The target is a phosphoribosyltransferase domain-containing protein from Fodinibius, or possibly one domain of it.

Target sequence: MSSGSELVLMNRERILRSLNRMAHEIAEHNVNDASIDLFGINDRGYAVADALENLLTPICNDEVQLFQLPLKEKKPQDALEDIKLRDNHYPVIVDDVIFSGKTMFEALKIISSYINPLEIHTAVLIDRGHRKFPIKAEFYGMELPTKLDEHVSVVVEEQQLENVKLTKYA

Starting nanobody, numbered sequentially along the chain: QVQLQESGGGLVQPGGSLRLSCAASGSTIRNYFVGWYRQAPGKQREPVAISFNGNNGGYAEPVKGRFTISRDNAQNKVYLQMNSLKPEDTAVYYCWLWNLRGGFDSWGQGTQVTVSS

Backbone model:
Amino acid sequence: MSSGSELVLMNRERILRSLNRMAHEIAEHNVNDASIDLFGINDRGYAVADALENLLTPICNDEVQLFQLPLKEKKPQDALEDIKLRDNHYPVIVDDVIFSGKTMFEALKIISSYINPLEIHTAVLIDRGHRKFPIKAEFYGMELPTKLDEHVSVVVEEQQLENVKLTKYA
Amino acid sequence: QVQLQESGGGLVQPGGSLRLSCAASGSTIRNYFVGWYRQAPGKQREPVAISFNGNNGGYAEPVKGRFTISRDNAQNKVYLQMNSLKPEDTAVYYCWLWNLRGGFDSWGQGTQVTVSS
Repeated sequence: MSSGSELVLMNRERILRSLNRMAHEIAEHNVNDASIDLFGINDRGYAVADALENLLTPICNDEVQLFQLPLKEKKPQDALEDIKLRDNHYPVIVDDVIFSGKTMFEALKIISSYINPLEIHTAVLIDRGHRKFPIKAEFYGMELPTKLDEHVSVVVEEQQLENVKLTKYA
Repeated sequence: QVQLQESGGGLVQPGGSLRLSCAASGSTIRNYFVGWYRQAPGKQREPVAISFNGNNGGYAEPVKGRFTISRDNAQNKVYLQMNSLKPEDTAVYYCWLWNLRGGFDSWGQGTQVTVSS
């Protein structure tokens, strides 16, 4: 049986172009010019959120803040204890890929319990579909309805987003 | 101390529709995650639809395009409109509320939906 093939779906230039579009969409939906609070899930979500922060900062009127939510740790909410948020804020939870929605659903519950927001928003670089949890990716870089035998990897090197690969079993 | 009561379940033929209702008492639902879970025979309880503060609802893939969550904050009720029902939708449906202030779930007692030819 042949091994899986690997395909580069997005090079770095395309990733940055997609993130730039997402940043403008986020800024446009932030109609009250609130401070944008980006919560990156784990290391890969944080890398996407960091890239979004860099793109949002020159186009937003108020602060863009960057936080990490380490869902893989025993008490991920501890990362939120000492953060200071403005009264007028626009929280966005950021991950690299959404598939079943389980990870984003857990992040939504933790973050909303801590910051008690009027609104909370979601952003991902890749939306794979196949939701088991009822989470909408409001801002997305690319919608890639993949097959069950396909796997999407967002490659991060030296804290930089390098490419998006699809691995497929033959 | 919120209490949730579902209604509107029943027996329906494939392709039919049902509208589930959930009445909340003891707390307003205005600033809460609210939604619906279901549990089919022999399976674990799974989330179906969620709504937060009147924004667009999120849906699990098997029900997307067929089910619609809505809420009436003034009457303190949550609804699930279920169209194009399939035998696979047979389950006990539970109203669910996530309390933002305390970080805990509240559950209804459930209502049976049976889709059978």

All structures and binding outcomes described here were computed rather than measured.

The W98R mutation was predicted to weaken binding. In the starting nanobody, which served as the parent sequence until a mutant surpassed it, Trp98 of CDR3 lay against target Lys109 and hydrogen-bonded to target Ser113. The mutant could not be placed reliably on the target, so its contacts were unknown. Losing the broad indole ring may have mattered, as may putting a positive charge beside a lysine.

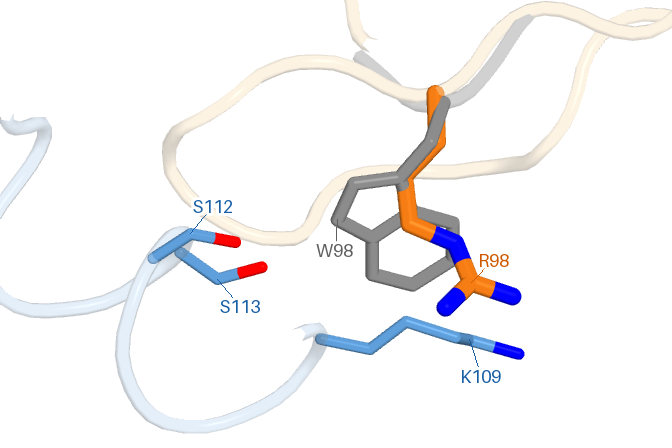
W98R is overlaid on the parent pose near target Lys109, Ser112 and Ser113, with the old side chain gray, the new one orange and target residues blue. Here and below, any dashes link polar atoms that lie close in one sampled model; the text follows the consensus of the predictions, so the two can differ.

With D105L, the modelled interaction got weaker. Asp105 of CDR3 had only grazed target Lys109, and no dependable pose emerged for the mutant. Even that marginal contact may have supplied a charge attraction that leucine could not.

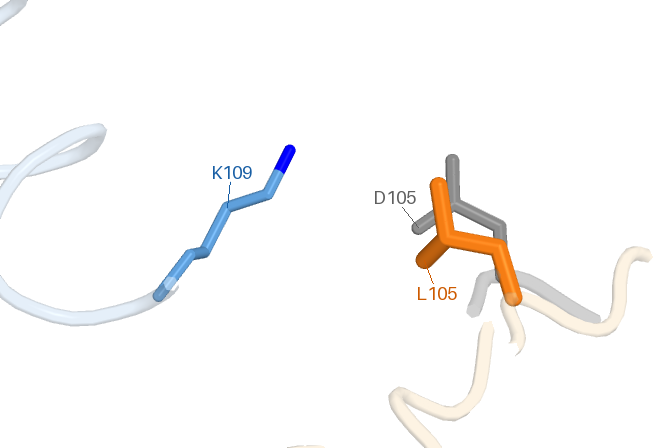
D105L is overlaid on the parent pose beside target Lys109.

N53Y+G58N+W96S was a poorer predicted binder. In CDR2, Asn53 had brushed target Leu118 and Gly58 target Pro134, while Trp96 of CDR3 had packed against target Phe105. Serine could not reproduce that aromatic pairing, but with three mutations and an uncertain pose, the cause was not isolated.

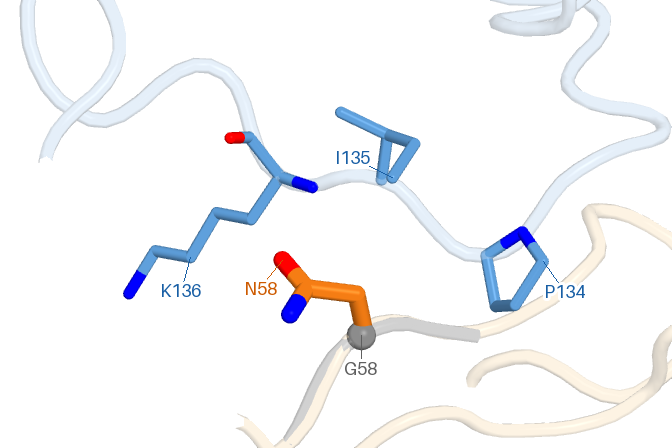
G58N is superimposed on the parent pose near target Pro134, Ile135 and Lys136.

G58F+Y59F+W98E was predicted to destabilize the complex, and its binding geometry was unresolved. Binder Gly58 and Tyr59 had lightly touched the target loop around Pro134. Glutamate at binder position 98 offered a charge complementary to target Lys109, but in this combination it apparently did not make up for the lost tryptophan and the CDR2 changes.

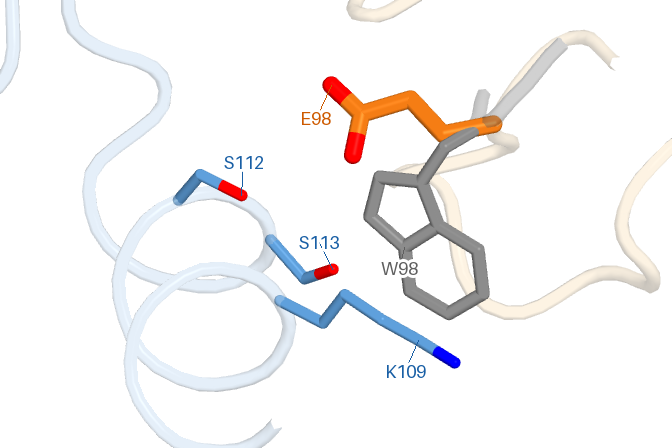
W98E is laid onto the parent pose near target Lys109, Ser112 and Ser113.

I50F+W96M+G103S was inferior by the score and gave no trustworthy pose. Binder Ile50 and Trp96 had both rested on target Phe105, with Ile50 also meeting target Pro134, while binder Gly103 had skimmed target Ser113. The replacements at 50 and 96 remained hydrophobic, so shape may have mattered here, although G103S could also have contributed.

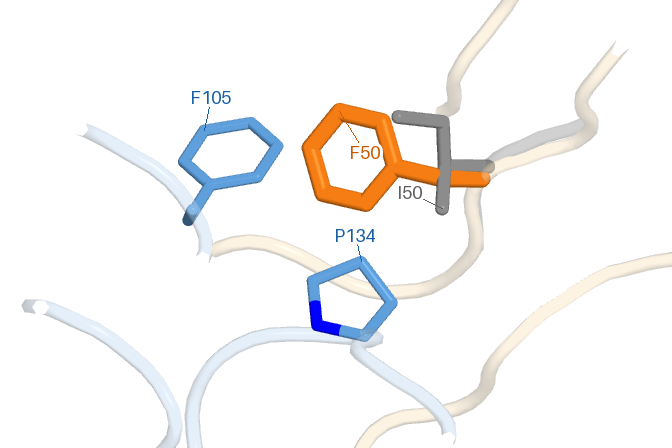
I50F is overlaid on the parent pose beside target Phe105 and Pro134.

The modelled interaction weakened with N53L+Y59L+D105Y. The original residues had made only glancing contacts: Asn53 with target Leu118, Tyr59 with target Arg131, Phe133 and Pro134, and Asp105 with target Lys109. The mutant's placement was uncertain, and these light contacts did not explain the result.

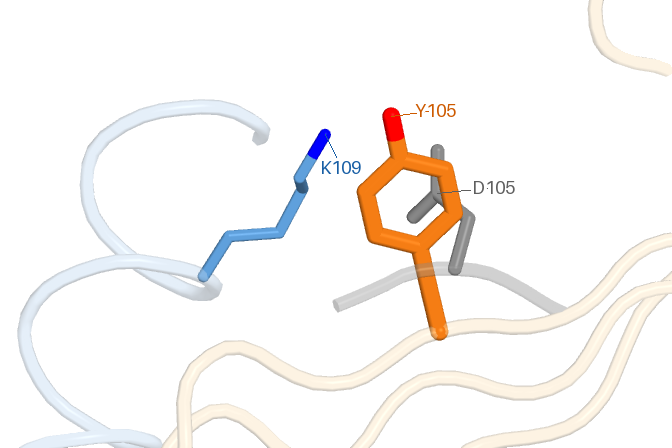
D105Y is superimposed on the parent pose next to target Lys109.

I50L+L100I+D105W was predicted to weaken binding. Two mutations merely exchanged isomers, at binder Ile50 against target Phe105 and Pro134 and at CDR3 Leu100 against target Ser112. Without a reliable new pose or separate mutants, altered branching could not be distinguished from replacing the charge near target Lys109 with a bulky ring.

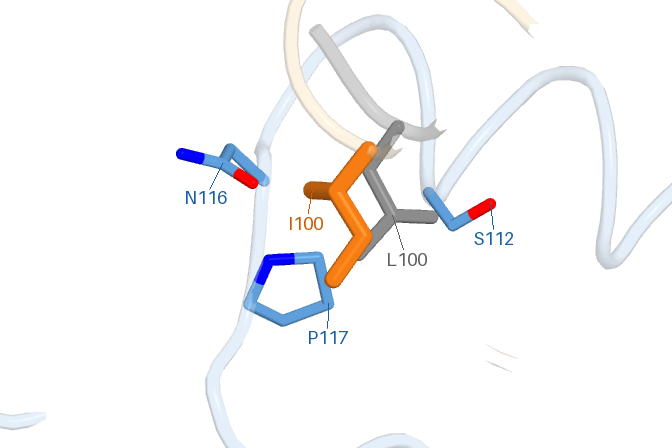
L100I is laid onto the parent pose near target Ser112, Asn116 and Pro117.

W98Y made the nanobody a poorer predicted binder, with no convincing pose. Tyrosine is aromatic and can donate a hydrogen bond, but its ring is smaller and its donor lies elsewhere. Together with W98R, this suggested that the target helix at Lys109 and Ser113 suited the indole in particular.

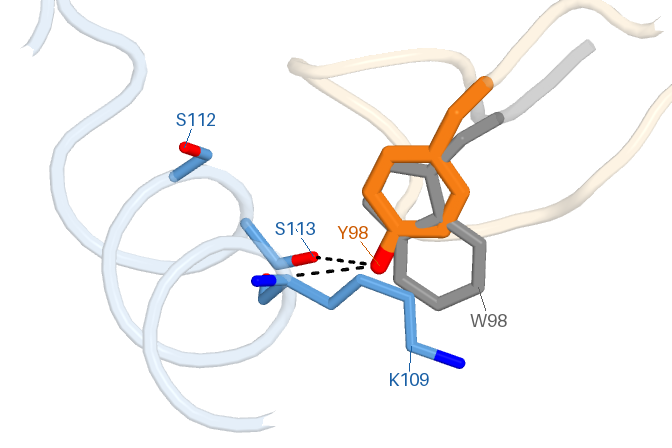
W98Y is shown with target Lys109, Ser112 and Ser113.

The combination F33H+G103P+D105A was predicted to destabilize the complex. Phe33 of CDR1 had nestled against target Leu108, Ser112 and Ile120, a largely nonpolar patch that may suit histidine poorly. Proline could also have constrained CDR3, and alanine removed the charge near target Lys109. The new contacts could not be established.

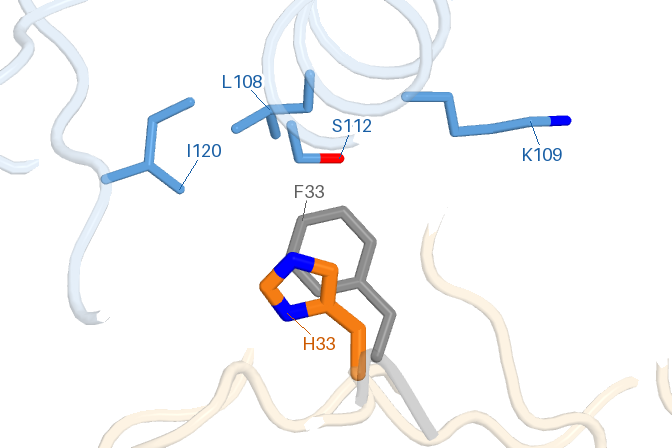
F33H is overlaid on the parent pose among target Leu108, Lys109, Ser112 and Ile120.

By the score, N53R was inferior to the parent sequence. Binder Asn53 had scarcely reached target Leu118, and the mutant had no well-defined pose. The long, charged arginine may have been hard to accommodate beside this target loop.

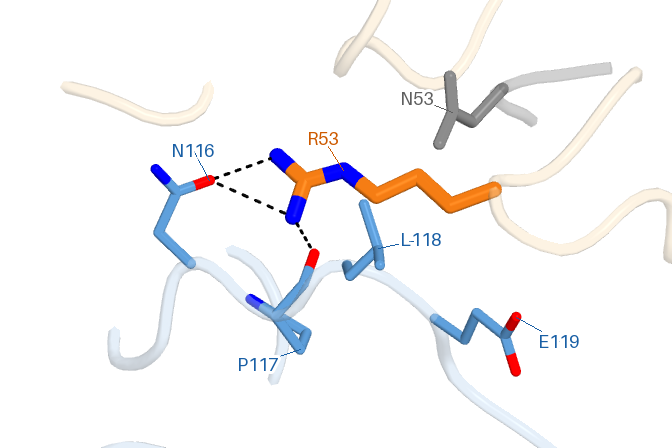
N53R is shown with target Asn116, Pro117, Leu118 and Glu119.

For F33Y+I50W+G58I, the modelled interaction was weaker. All three binder residues grew: position 33 facing target Leu108 and Ile120, position 50 facing target Phe105 and Pro134, and position 58 beside that same proline. Crowding was a plausible cause, though no secure pose was available to confirm it.

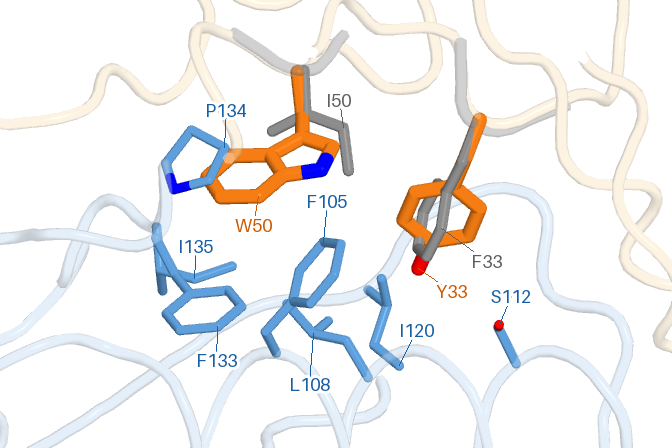
I50W and F33Y are overlaid on the parent pose near target Phe105, Leu108, Ile120 and Pro134.

N53D was predicted to weaken binding. Aspartate nearly matches asparagine in size, yet the nanobody could no longer be positioned with confidence. The faint original contact with target Leu118 explained little, but this mutant and N53R suggested that neither charge suited the position.

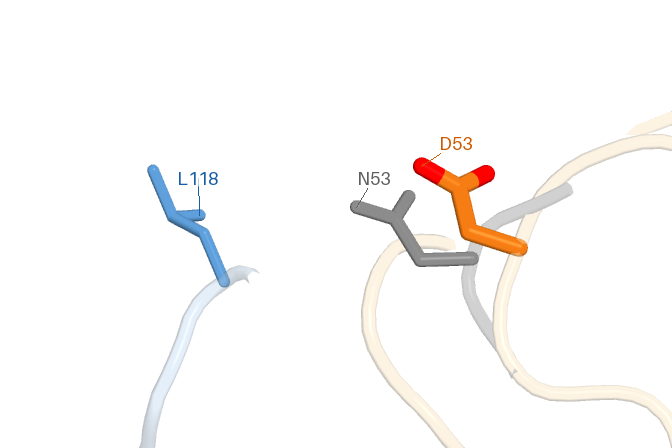
N53D is superimposed on the parent pose beside target Leu118.

The Y59I+W98D+L100Q mutant was a poorer predicted binder, and its orientation was uncertain. It replaced the binder's tyrosine near target Phe133, its tryptophan on target Lys109 and its leucine on target Ser112. Given the single mutants at position 98, losing tryptophan was a likely contributor, although its share was not isolated.

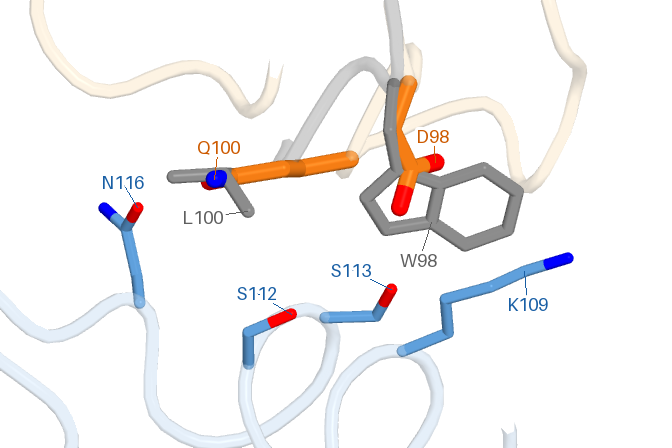
L100Q and W98D are laid onto the parent pose near target Lys109, Ser112, Ser113 and Asn116.

G58Y was predicted to destabilize the complex and yielded no credible pose. Binder Gly58 had just reached target Pro134. Either little room was available there or CDR2 needed glycine's backbone freedom; both readings fitted the earlier mutants carrying asparagine, phenylalanine or isoleucine at this position.

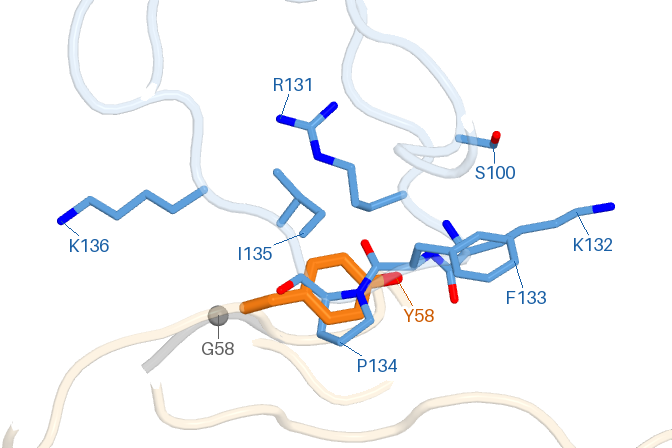
G58Y is overlaid on the parent pose near target Ser100 and target residues Arg131 through Lys136.

L100M was predicted to strengthen binding greatly, and this mutant became the parent sequence. Methionine lay against target Ser112 just as leucine had, and the contacts changed elsewhere. Binder Phe52 gained packing against target Leu108, while binder Asn53 met target Glu119 and formed a backbone-to-backbone hydrogen bond with target Ile120. Binder Glu61 lost its packing against target Arg131, and binder Trp98 its hydrogen bond to target Ser113. The flexible, unbranched methionine may have let the nanobody settle with CDR2 closer to the target, but the local contact alone did not explain so large a gain.

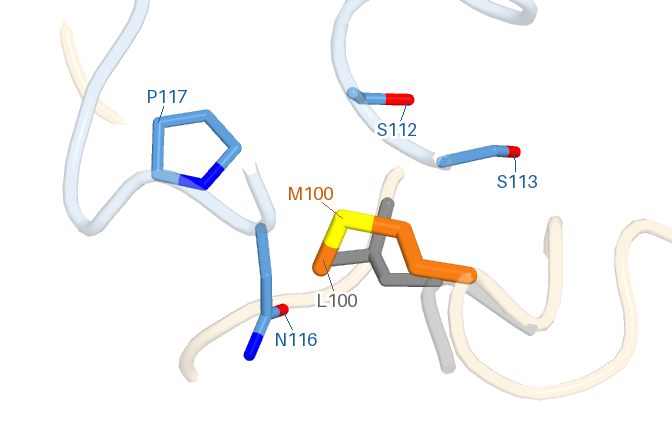
L100M is shown with target Ser112, Ser113, Asn116 and Pro117.

With F33L+G54A+M100T, the modelled interaction got stronger than in the Met100 parent sequence, and all three mutations were kept. Leu33 retained the contacts that Phe33 had made in that parent with target Leu108, Lys109 and Ser112, but not with Ile120. Binder Gly54 had made a backbone hydrogen bond to target His121, whereas Ala54 had no persistent contact. Thr100 packed against target Ser113 as well as Ser112, a polar surface plausibly suited to a small hydroxyl-bearing side chain.

Elsewhere, binder Trp98 gained a hydrogen bond to the backbone of target Lys109. Binder Phe52 lost its packing against target Ile120, and binder Asn53 its hydrogen bonds to the backbone of target Leu118 and Ile120. A closer fit along the target helix may have outweighed these losses at the loop, but no single mutation could be credited.

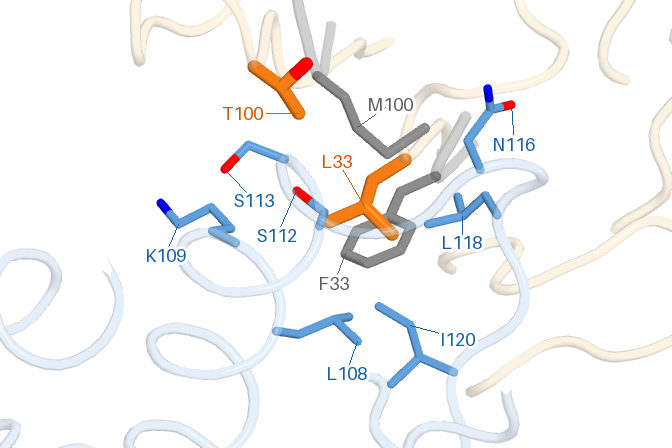
F33L and M100T are shown with target Leu108, Lys109, Ser112, Ser113 and Ile120.

The best design overall was therefore F33L+G54A+L100T relative to the starting nanobody. It was a far better predicted binder than the start, with an interface modelled at moderate confidence.

Final sequence: QVQLQESGGGLVQPGGSLRLSCAASGSTIRNYLVGWYRQAPGKQREPVAISFNANNGGYAEPVKGRFTISRDNAQNKVYLQMNSLKPEDTAVYYCWLWNTRGGFDSWGQGTQVTVSS

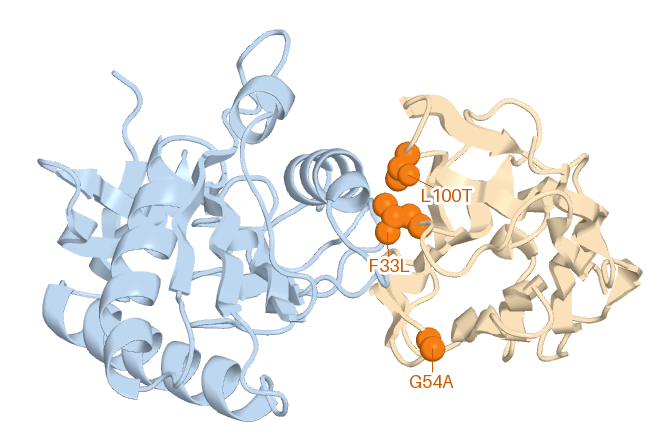
The whole final complex is shown with the target pale blue, the binder pale orange and the side chains of F33L+G54A+L100T as orange spheres.

For this target, the predictions favored a mostly hydrophobic binder face along the helix from Phe105 to Ser113. Binder Trp96 and Ile50 covered target Phe105, binder Leu33 and Phe52 met target Leu108, and binder Trp98 gave target Lys109 both a broad ring and a hydrogen bond to its backbone. Against target Ser112, position 100 did well with flexible methionine, or with compact threonine alongside Leu33 and Ala54. On the target's loops, binder Pro47 and Ile50 supplied nonpolar packing around Pro134, binder Glu61 paired backbones with Arg131, binder Asn53 rested on Glu119, and binder Asn31 hydrogen-bonded to Asn116.

Single mutants argued against arginine or tyrosine at binder position 98, either charge at 53, a large ring at 58 and leucine in place of Asp105. Aromatic residues at 50 and replacements for Trp96 were disfavored only in combinations, so that evidence was less direct. Overall, the predictions favored keeping both interface tryptophans and adjusting the fit around target Ser112, while avoiding added bulk at lightly contacting positions such as 53 and 58.